# Shaping a minibinder for cytochrome c

The starting design is a helical minibinder of 71 residues, set against cytochrome c from Gammaproteobacteria incertae sedis.

Target sequence: MRREIRYICLGLFLPLSMNGSVQAETDTAAELQDHRQLVEMPAKTRALMRADMQDHLAALTTIFALLADDQYEKAGEVAEQRMGKSTMGKHRESGVPPGRYMPLAMRELGWGMHESASELAEVAKQGDVNKTYTALQKLTAGCVGCHMAYRTR

Starting binder: NEEKEKFRFFLIIILGDYYENEDIKEFKKASVEELAKVLAELAEKIEKEKPGSLTAKEFRELVEYYKKNFQ

In silico complex, binder last:
């Protein structure tokens, strides 16, 4: 039996079928863009995850700025402090930790992302631009993998 | 051995979503074998509370992965 992994973004239709009406765009968007697996979670949990996603984007912006300024070790420190393995479990005492509501495959992607951030922190200490961008690509690929597979709403 | 330690840490992270901080302190000291046993017990508890639970099934599969790869 083949694996039943569904790939997102297949079967996109041309925008020309849209009439500029919100109704037409809404129907097409739902059919074409949202094959992601819905992950049911409490509203408080969704708010925690949204805040984390915003913080991770801000962290990436800071990492890029530090790398552009040749501050490789500091960029790695930001990666660890904001996204690394040391940040896992930060919502445990919330009563609604996000991991409780995630399917195992999603948890594996999340752990892989945190691990990649910690790897970036270690690699960046070497000051090698190619190794650092390779680690950064691995980190951001983890972000893409989860965001293309799962939705919370 | 390195893979075993990564797996052990993964189990601690998973269990941390279901246990109190005092239990997590003990999990950090536990062997992967002990953690897999805790996970199996948790899966059984979840199954009793919600028969057919996807979470319980996934945890049982993770225990089987441990047995196949690290036992």
């Amino acid at each position: 039996m083949r694996r039943e992994i569904r790939y997102i973004c297949l079967g996109l239709f041309l925008p020309l079928s849209m009439n500029g009406s919100v109704q037409a765009e809404t129907d097409t968007a739902a059919e074409l863009q949202d094959h992601r697996q819905l992950v049911e979670m409490p509203a408080k949990t969704r708010a925690l995850m949204r805040a984390d996603m915003q913080d991770h984007l801000a962290a990436l912006t800071t990492i890029f700025a530090l790398l552009a300024d040749d501050q490789y070790e500091k960029a790695g420190e930001v990666a660890e402090q904001r996204m690394g393995k040391s940040t896992m479990g930060k919502h445990r005492e919330s009563g609604v930790p996000p991991g409780r509501y995630m399917p195992l495959a999603m948890r594996e992607l999340g752990w892989g992302m945190h691990e990649s951030a910690s790897e970036l922190a270690e690699v960046a200490k070497q000051g090698d631009v190619n190794k650092t961008y390779t680690a950064l690509q691995k980190l951001t690929a983890g972000c893409v993998g989860c965001h293309m597979a799962y939705r919370t709403r | 051995n390195e893979e075993k330690e990564k797996f052990r840490f993964f189990l601690i992270i998973i269990l941390g979503d279901y246990y109190e901080n005092e239990d997590i302190k003990e999990f950090k000291k536990a062997s992967v074998e002990e953690l897999a046993k805790v996970l199996a017990e948790l899966a059984e508890k979840i199954e009793k509370e919600k028969p057919g639970s996807l979470t319980a099934k996934e945890f049982r599969e993770l225990v089987e992965y441990y047995k196949k790869n690290f036992q």

Binder helix 1 supplies most of the interface, running from the target's Trp111 and Glu115 past Met88 to the stretch from Pro97 to Arg100. Helix 2 meets target Arg92 and Glu93, while helix 4 rests on target Pro103 and Leu104.

All structures and effects here are computed predictions, plausible but untested by experiment. Every mutation is in the binder. Each design is built on and compared with the current lead, initially the starting design, and its mutations carry forward only if it takes the lead.

## Helix 4 and the tip of helix 1

Problem: What does Glu58→Gln do in helix 4?

Solution: Predicted binding is weaker. Glu58 lies against target Pro103 and Leu104 and hydrogen-bonds to the Leu104 backbone, whereas the mutant has no reliable placement. Glutamine is similar in size but neutral, suggesting that the charge matters.

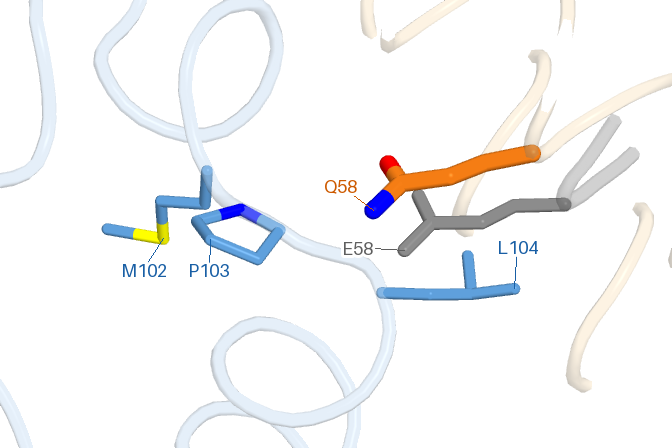
Glu58→Gln beside target Met102, Pro103 and Leu104, with the old side chain gray, the new one orange and target residues blue. Throughout, dashed lines are the polar contacts of just the one model drawn; a bond that most other predictions lack is treated as absent in the text.

Problem: How does Asp17→Tyr + Asn21→Gln fare?

Solution: It is predicted to bind worse. Binder Asp17 fits against target Pro97, Gly99 and Arg100, and binder Asn21 hydrogen-bonds to target Glu93. Both replacements are larger and may fit poorly, but the pose is uncertain and neither can be blamed alone.

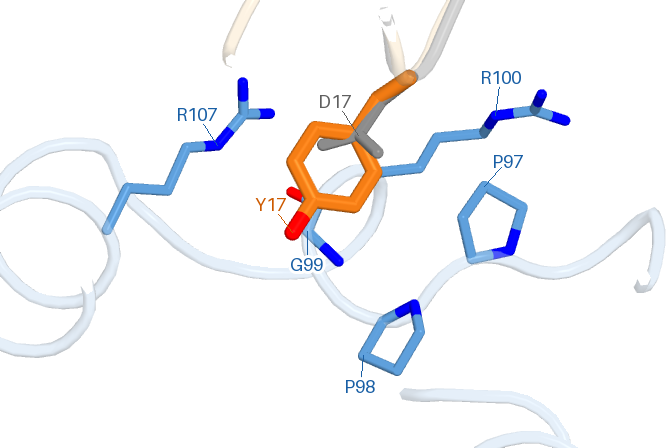
Asp17→Tyr overlaid on the earlier pose, near target Pro97 to Arg100 and Arg107.

Problem: What follows from Glu58→Ser + Leu62→Val?

Solution: The pair is expected to hurt binding. Both original residues touch target Leu104, and the mutant finds no dependable pose. Lost charge, shorter reach or both could be responsible.

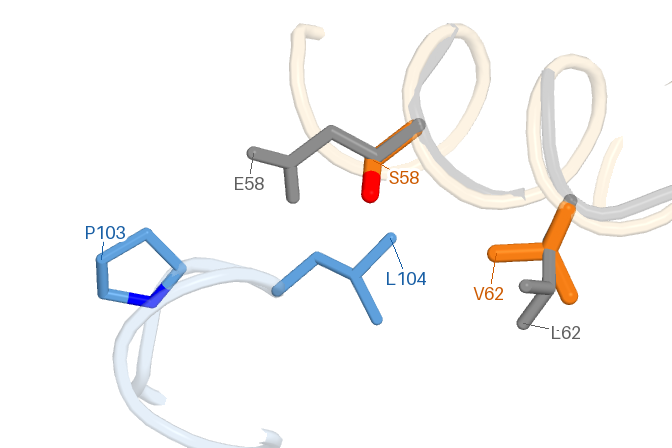
Glu58→Ser + Leu62→Val overlaid on the earlier pose, beside target Pro103 and Leu104.

## The connecting loop and its neighbouring helices

Problem: What happens with Glu20→Lys, in the loop after helix 1?

Solution: It is predicted to boost binding, and this design becomes the current lead. Glu20 has no steady target contact, and lysine only grazes target Arg92 and Glu93. Removing a negative charge near Glu93 may help. Elsewhere, binder Asn21 gains a hydrogen bond to target Arg92, Ile13 replaces Phe10 against target Trp111, and Tyr65 reaches target Glu4, while Glu58 leaves target Pro103.

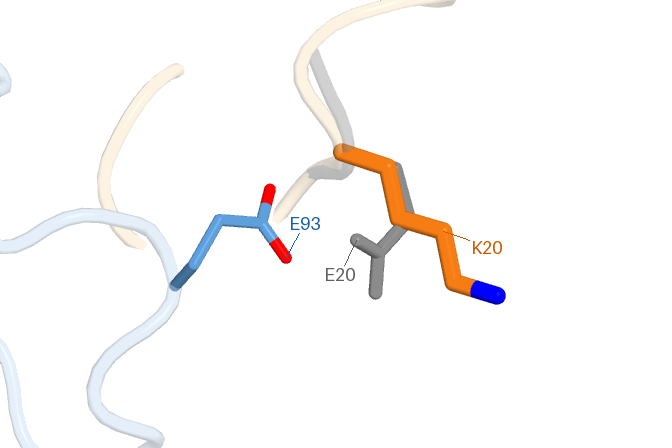
Glu20→Lys near target Glu93, with the old binder overlaid on the new pose.

Problem: What about the adjacent Tyr19→Phe?

Solution: Predicted binding is essentially unchanged, so the current lead stays. Either ring just brushes target Arg92, suggesting that the hydroxyl adds little. Binder Tyr65 loses its contact with target Glu4 at no evident cost.

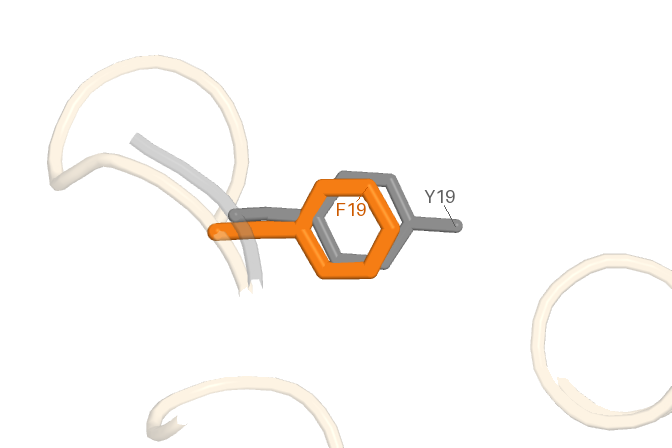
Tyr19→Phe, with no target residue close enough to draw.

Problem: What is the effect of Glu3→Ala + Asp17→Gly?

Solution: Predicted binding is far weaker. Binder Glu3 only skims the target's N-terminus, but Asp17 now forms a salt bridge with target Arg107. Glycine cannot make that bridge and tends to loosen helices, so it is the likelier cause, though the pose is uncertain and the mutations are not separated.

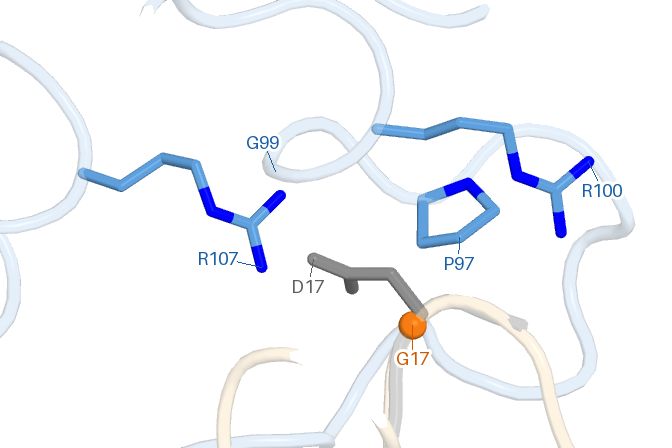
Asp17→Gly overlaid on the earlier pose, near target Pro97, Gly99, Arg100 and Arg107.

Problem: How does Ile13→Thr affect helix 1?

Solution: The predicted effect is positive, making this the current lead. Isoleucine touches target Met88 and Trp111; threonine keeps Met88 and adds a hydrogen bond from its backbone to target Arg107. Binder Phe10 regains target Trp111, while Asp17 loses packing against target Arg100. The smaller side chain may let the helix settle more comfortably.

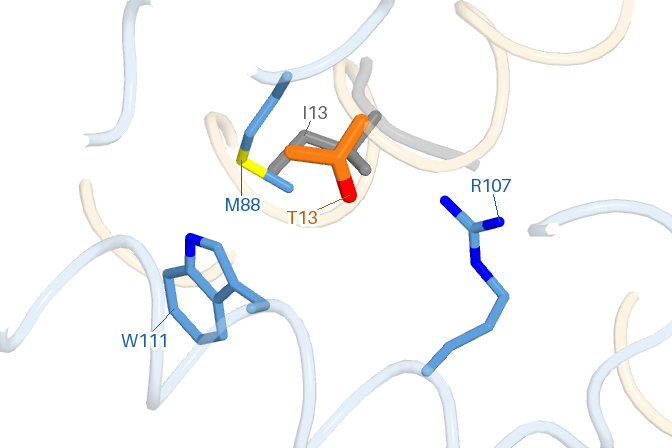
Ile13→Thr among target Met88, Arg107 and Trp111.

Problem: What does Ile24→Asp do in helix 2?

Solution: It is predicted to diminish binding sharply. Isoleucine rests against target Arg92, and the aspartate design cannot be placed with confidence. Although an acid can pair with arginine, this spot seems to need nonpolar packing.

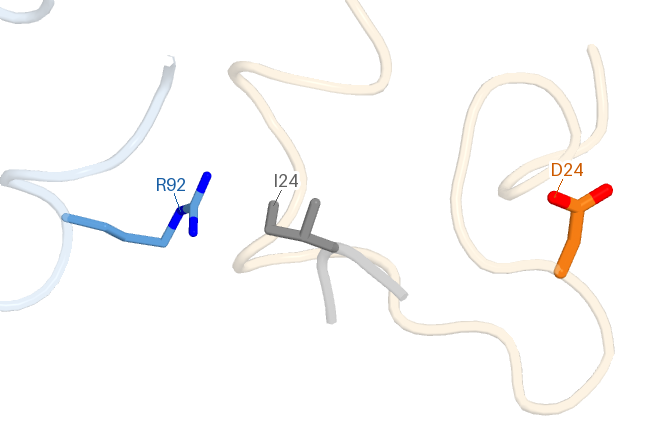
Ile24→Asp overlaid on the earlier pose, beside target Arg92.

## Around target Trp111 and Leu104

Problem: How does Phe9→Glu fare in helix 1?

Solution: This design is predicted to bind better and becomes the current lead. Phenylalanine lies on target Trp111, whereas glutamate forms a salt bridge with target Lys85. The pose shifts, and binder Lys6 regains its starting salt bridge with target Glu115. Polar pairing appears to outweigh the lost ring contact.

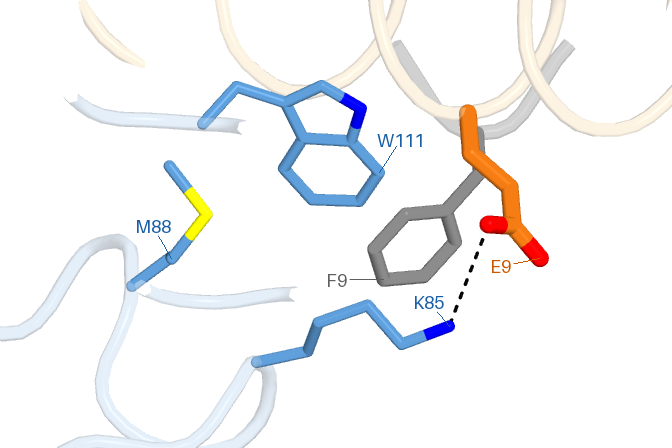
Phe9→Glu near target Lys85, Met88 and Trp111.

Problem: What happens with Glu58→Pro?

Solution: The predicted effect is strongly negative, and no trustworthy pose emerges. Proline lacks the carboxylate that can hydrogen-bond to the backbone of target Leu104, and it may also distort helix 4.

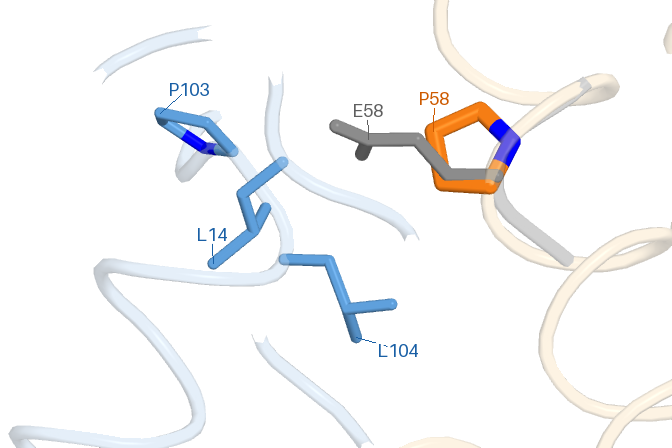
Glu58→Pro overlaid on the earlier pose, near target Leu14, Pro103 and Leu104.

Problem: What does Glu2→Trp + Ile24→Val bring?

Solution: The pair is expected to help binding, and both mutations join the current lead. Near the binder's N-terminus, Glu2 has no steady partner, but tryptophan packs against target Trp111. Valine preserves isoleucine's contact with target Arg92, and binder Phe10 adds target Arg107. The new aromatic contact is a plausible reason, but neither mutation is tested alone.

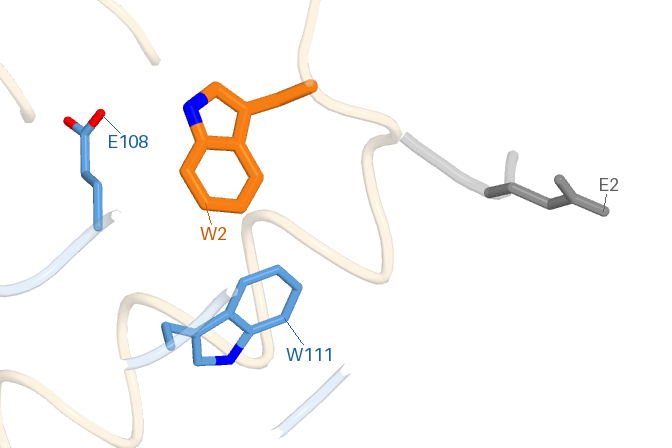
Glu2→Trp near target Glu108 and Trp111, with the old binder overlaid on the new pose.

Problem: What is the effect of Lys6→Met in helix 1?

Solution: It is predicted to diminish binding. Methionine still touches target Trp111 but gives up lysine's salt bridge with target Glu115. Binder Glu9 now sits close to that like charge, and Trp2 leaves target Trp111. Lysine seems useful for both its carbon chain and its charged tip.

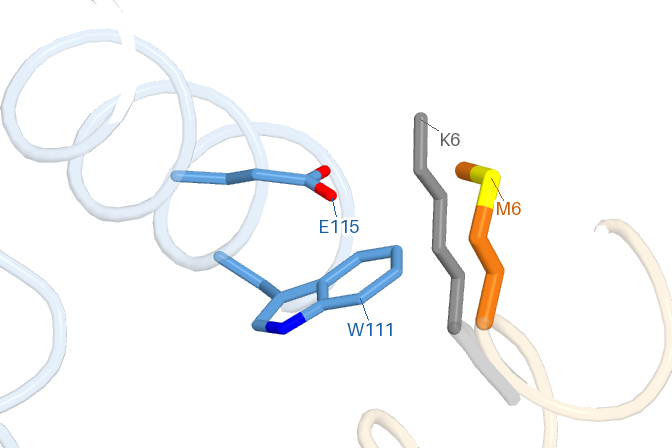
Lys6→Met beside target Trp111 and Glu115.

## Helix 1 and the flanking contacts

Problem: What does Asp17→Glu do?

Solution: Predicted binding is much weaker. Glutamate still meets target Gly99 and Arg100 but loses Pro97 and the salt bridge with Arg107. The pose shifts, breaking the bridge from binder Glu9 to target Lys85 and separating binder Trp2 from target Trp111. The charge is the same, so length is probably the trouble.

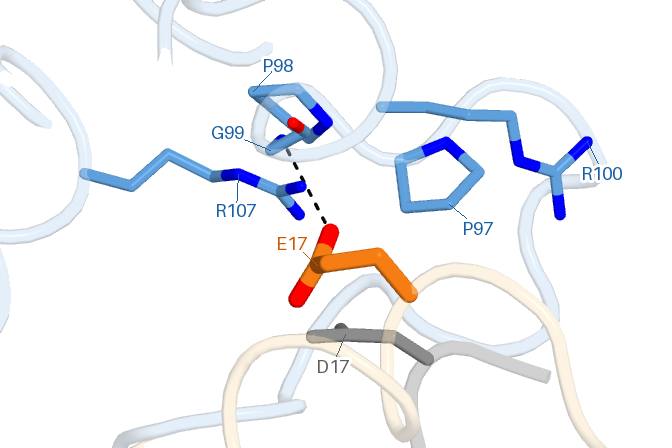
Asp17→Glu beside target Pro97 to Arg100 and Arg107.

Problem: How does Gly16→Asp fare?

Solution: It is predicted to bind far worse. The glycine backbone hydrogen-bonds to target Arg92, while aspartate holds no steady contact. In the shifted pose, binder Asn21 loses its bond to target Glu93 and Val24 leaves target Arg92. There may be no room for a side chain.

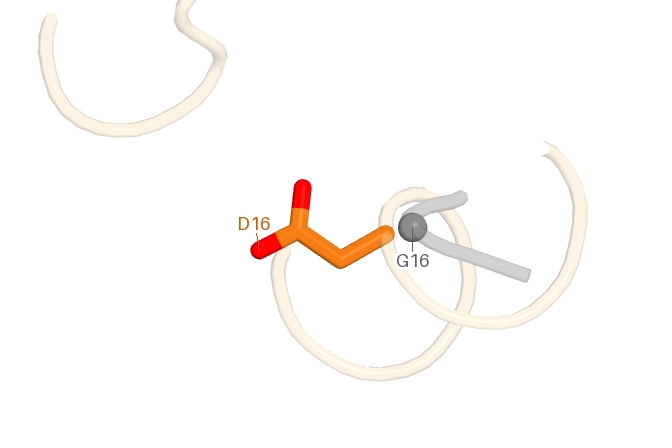
Gly16→Asp with the old binder overlaid on the new pose and no target residue close enough to draw.

Problem: And Gly16→Ala?

Solution: It is expected to hurt binding greatly. The backbone bond to target Arg92 survives, though binder Trp2 loses target Trp111. The contacts do not fully explain so large an effect; close spacing or backbone shape may call for glycine.

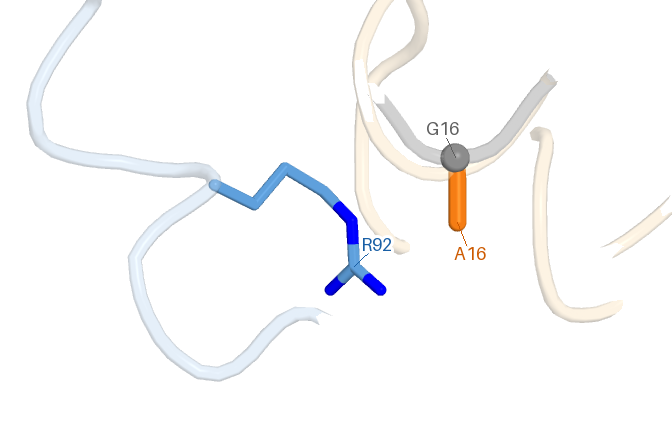
Gly16→Ala beside target Arg92.

Problem: What follows from Tyr18→Ser?

Solution: The predicted effect is strongly negative. Tyrosine packs against target Arg100, while serine makes no lasting contact, and binder Asp17 also loses target Pro97. A broad ring probably suits arginine's long chain and flat, charged end.

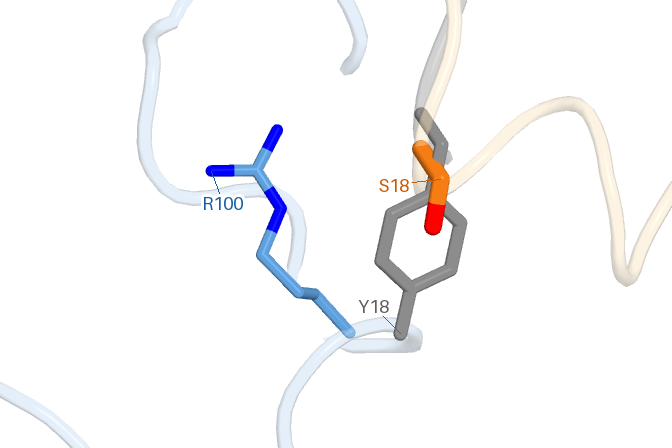
Tyr18→Ser beside target Arg100.

Problem: What does Glu58→Asp do?

Solution: Predicted binding stays about the same, and Glu58 is retained. Aspartate keeps both the packing and the hydrogen bond with target Leu104. Given the glutamine result, a carboxylate appears to matter more than exact length.

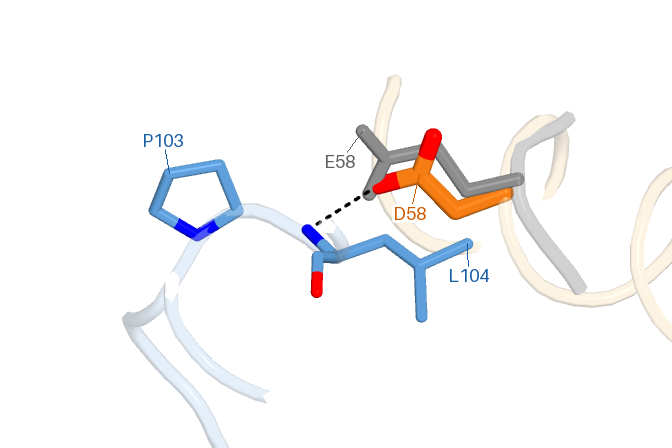
Glu58→Asp beside target Pro103 and Leu104.

Problem: What happens with Glu9→Gln?

Solution: The predicted effect is neutral, so the current lead stands. Glutamine replaces the salt bridge to target Lys85 with a hydrogen bond and also touches target Trp111. A polar partner for Lys85 seems sufficient, charged or not.

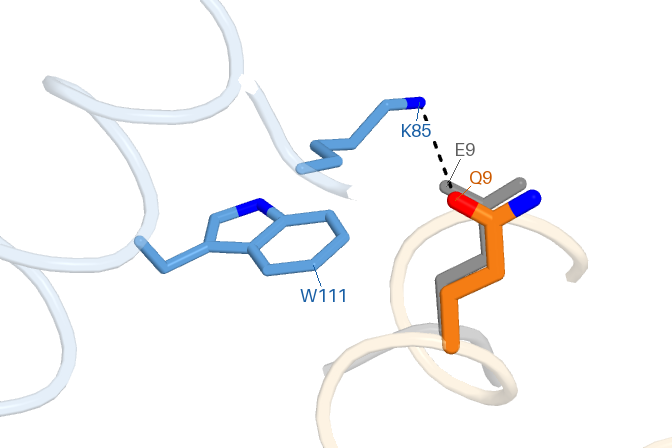
Glu9→Gln near target Lys85 and Trp111.

Problem: How does Thr13→Leu + Gly16→Ala fare?

Solution: It is predicted to bind much worse. Leucine touches target Met88 and Trp111, as threonine does in the current lead, and alanine keeps the backbone bond to target Arg92. Binder Glu9 comes close to the like-charged target Glu115. Gly16→Ala alone carries a large predicted penalty, so leucine's share is unclear.

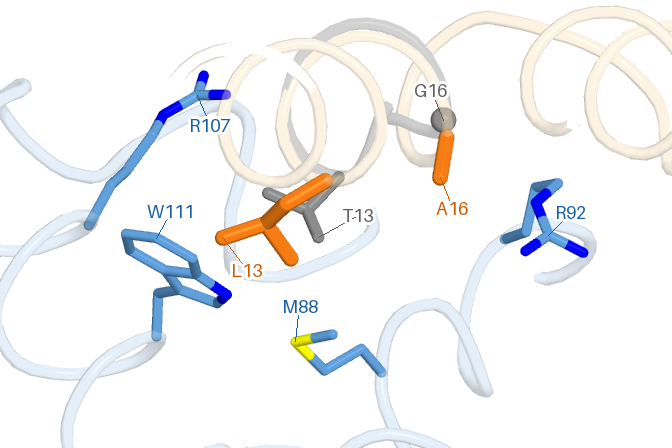
Thr13→Leu + Gly16→Ala among target Met88, Arg92, Arg107 and Trp111.

## What this target wants from a binder

The best design carries Glu2→Trp + Phe9→Glu + Ile13→Thr + Glu20→Lys + Ile24→Val. It has a confidently modelled interface and is predicted to bind far better than the starting design.

Final binder: NWEKEKFREFLITILGDYYKNEDVKEFKKASVEELAKVLAELAEKIEKEKPGSLTAKEFRELVEYYKKNFQ

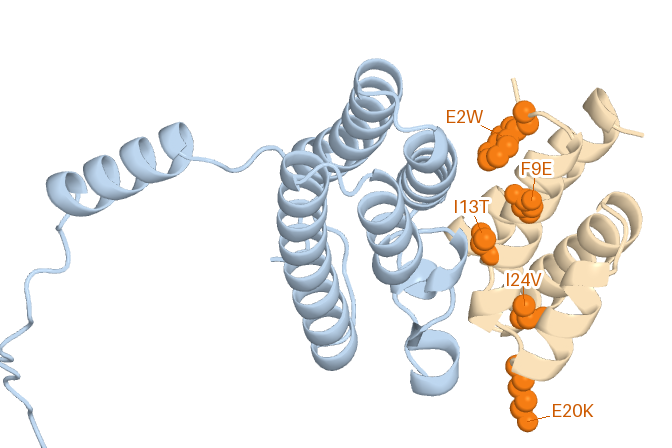
The final complex, with the target pale blue, the binder pale orange and side chains that differ from the start as orange spheres.

The predictions favor a precise fit at the tip of binder helix 1: glycine at 16 by target Arg92, a short acid at 17 by target Arg107, and tyrosine at 18 against target Arg100. Earlier in that helix, they favor lysine at 6 for target Glu115, glutamate or glutamine at 9 for target Lys85, and threonine over isoleucine at 13 by target Met88. Binder Trp2 and Phe10 pack against target Trp111, though their individual contributions are untested.

On the flanks, they favor lysine over glutamate at binder position 20, a branched nonpolar residue at 24 against target Arg92, and either acid at 58 by target Leu104. Binder Asn21 and Leu62 complete those two patches.

The mutations to avoid, on these predictions, are those that add a side chain at 16, lengthen 17, remove the ring at 18, put an acid at 24, or remove the charge at 6 or 58.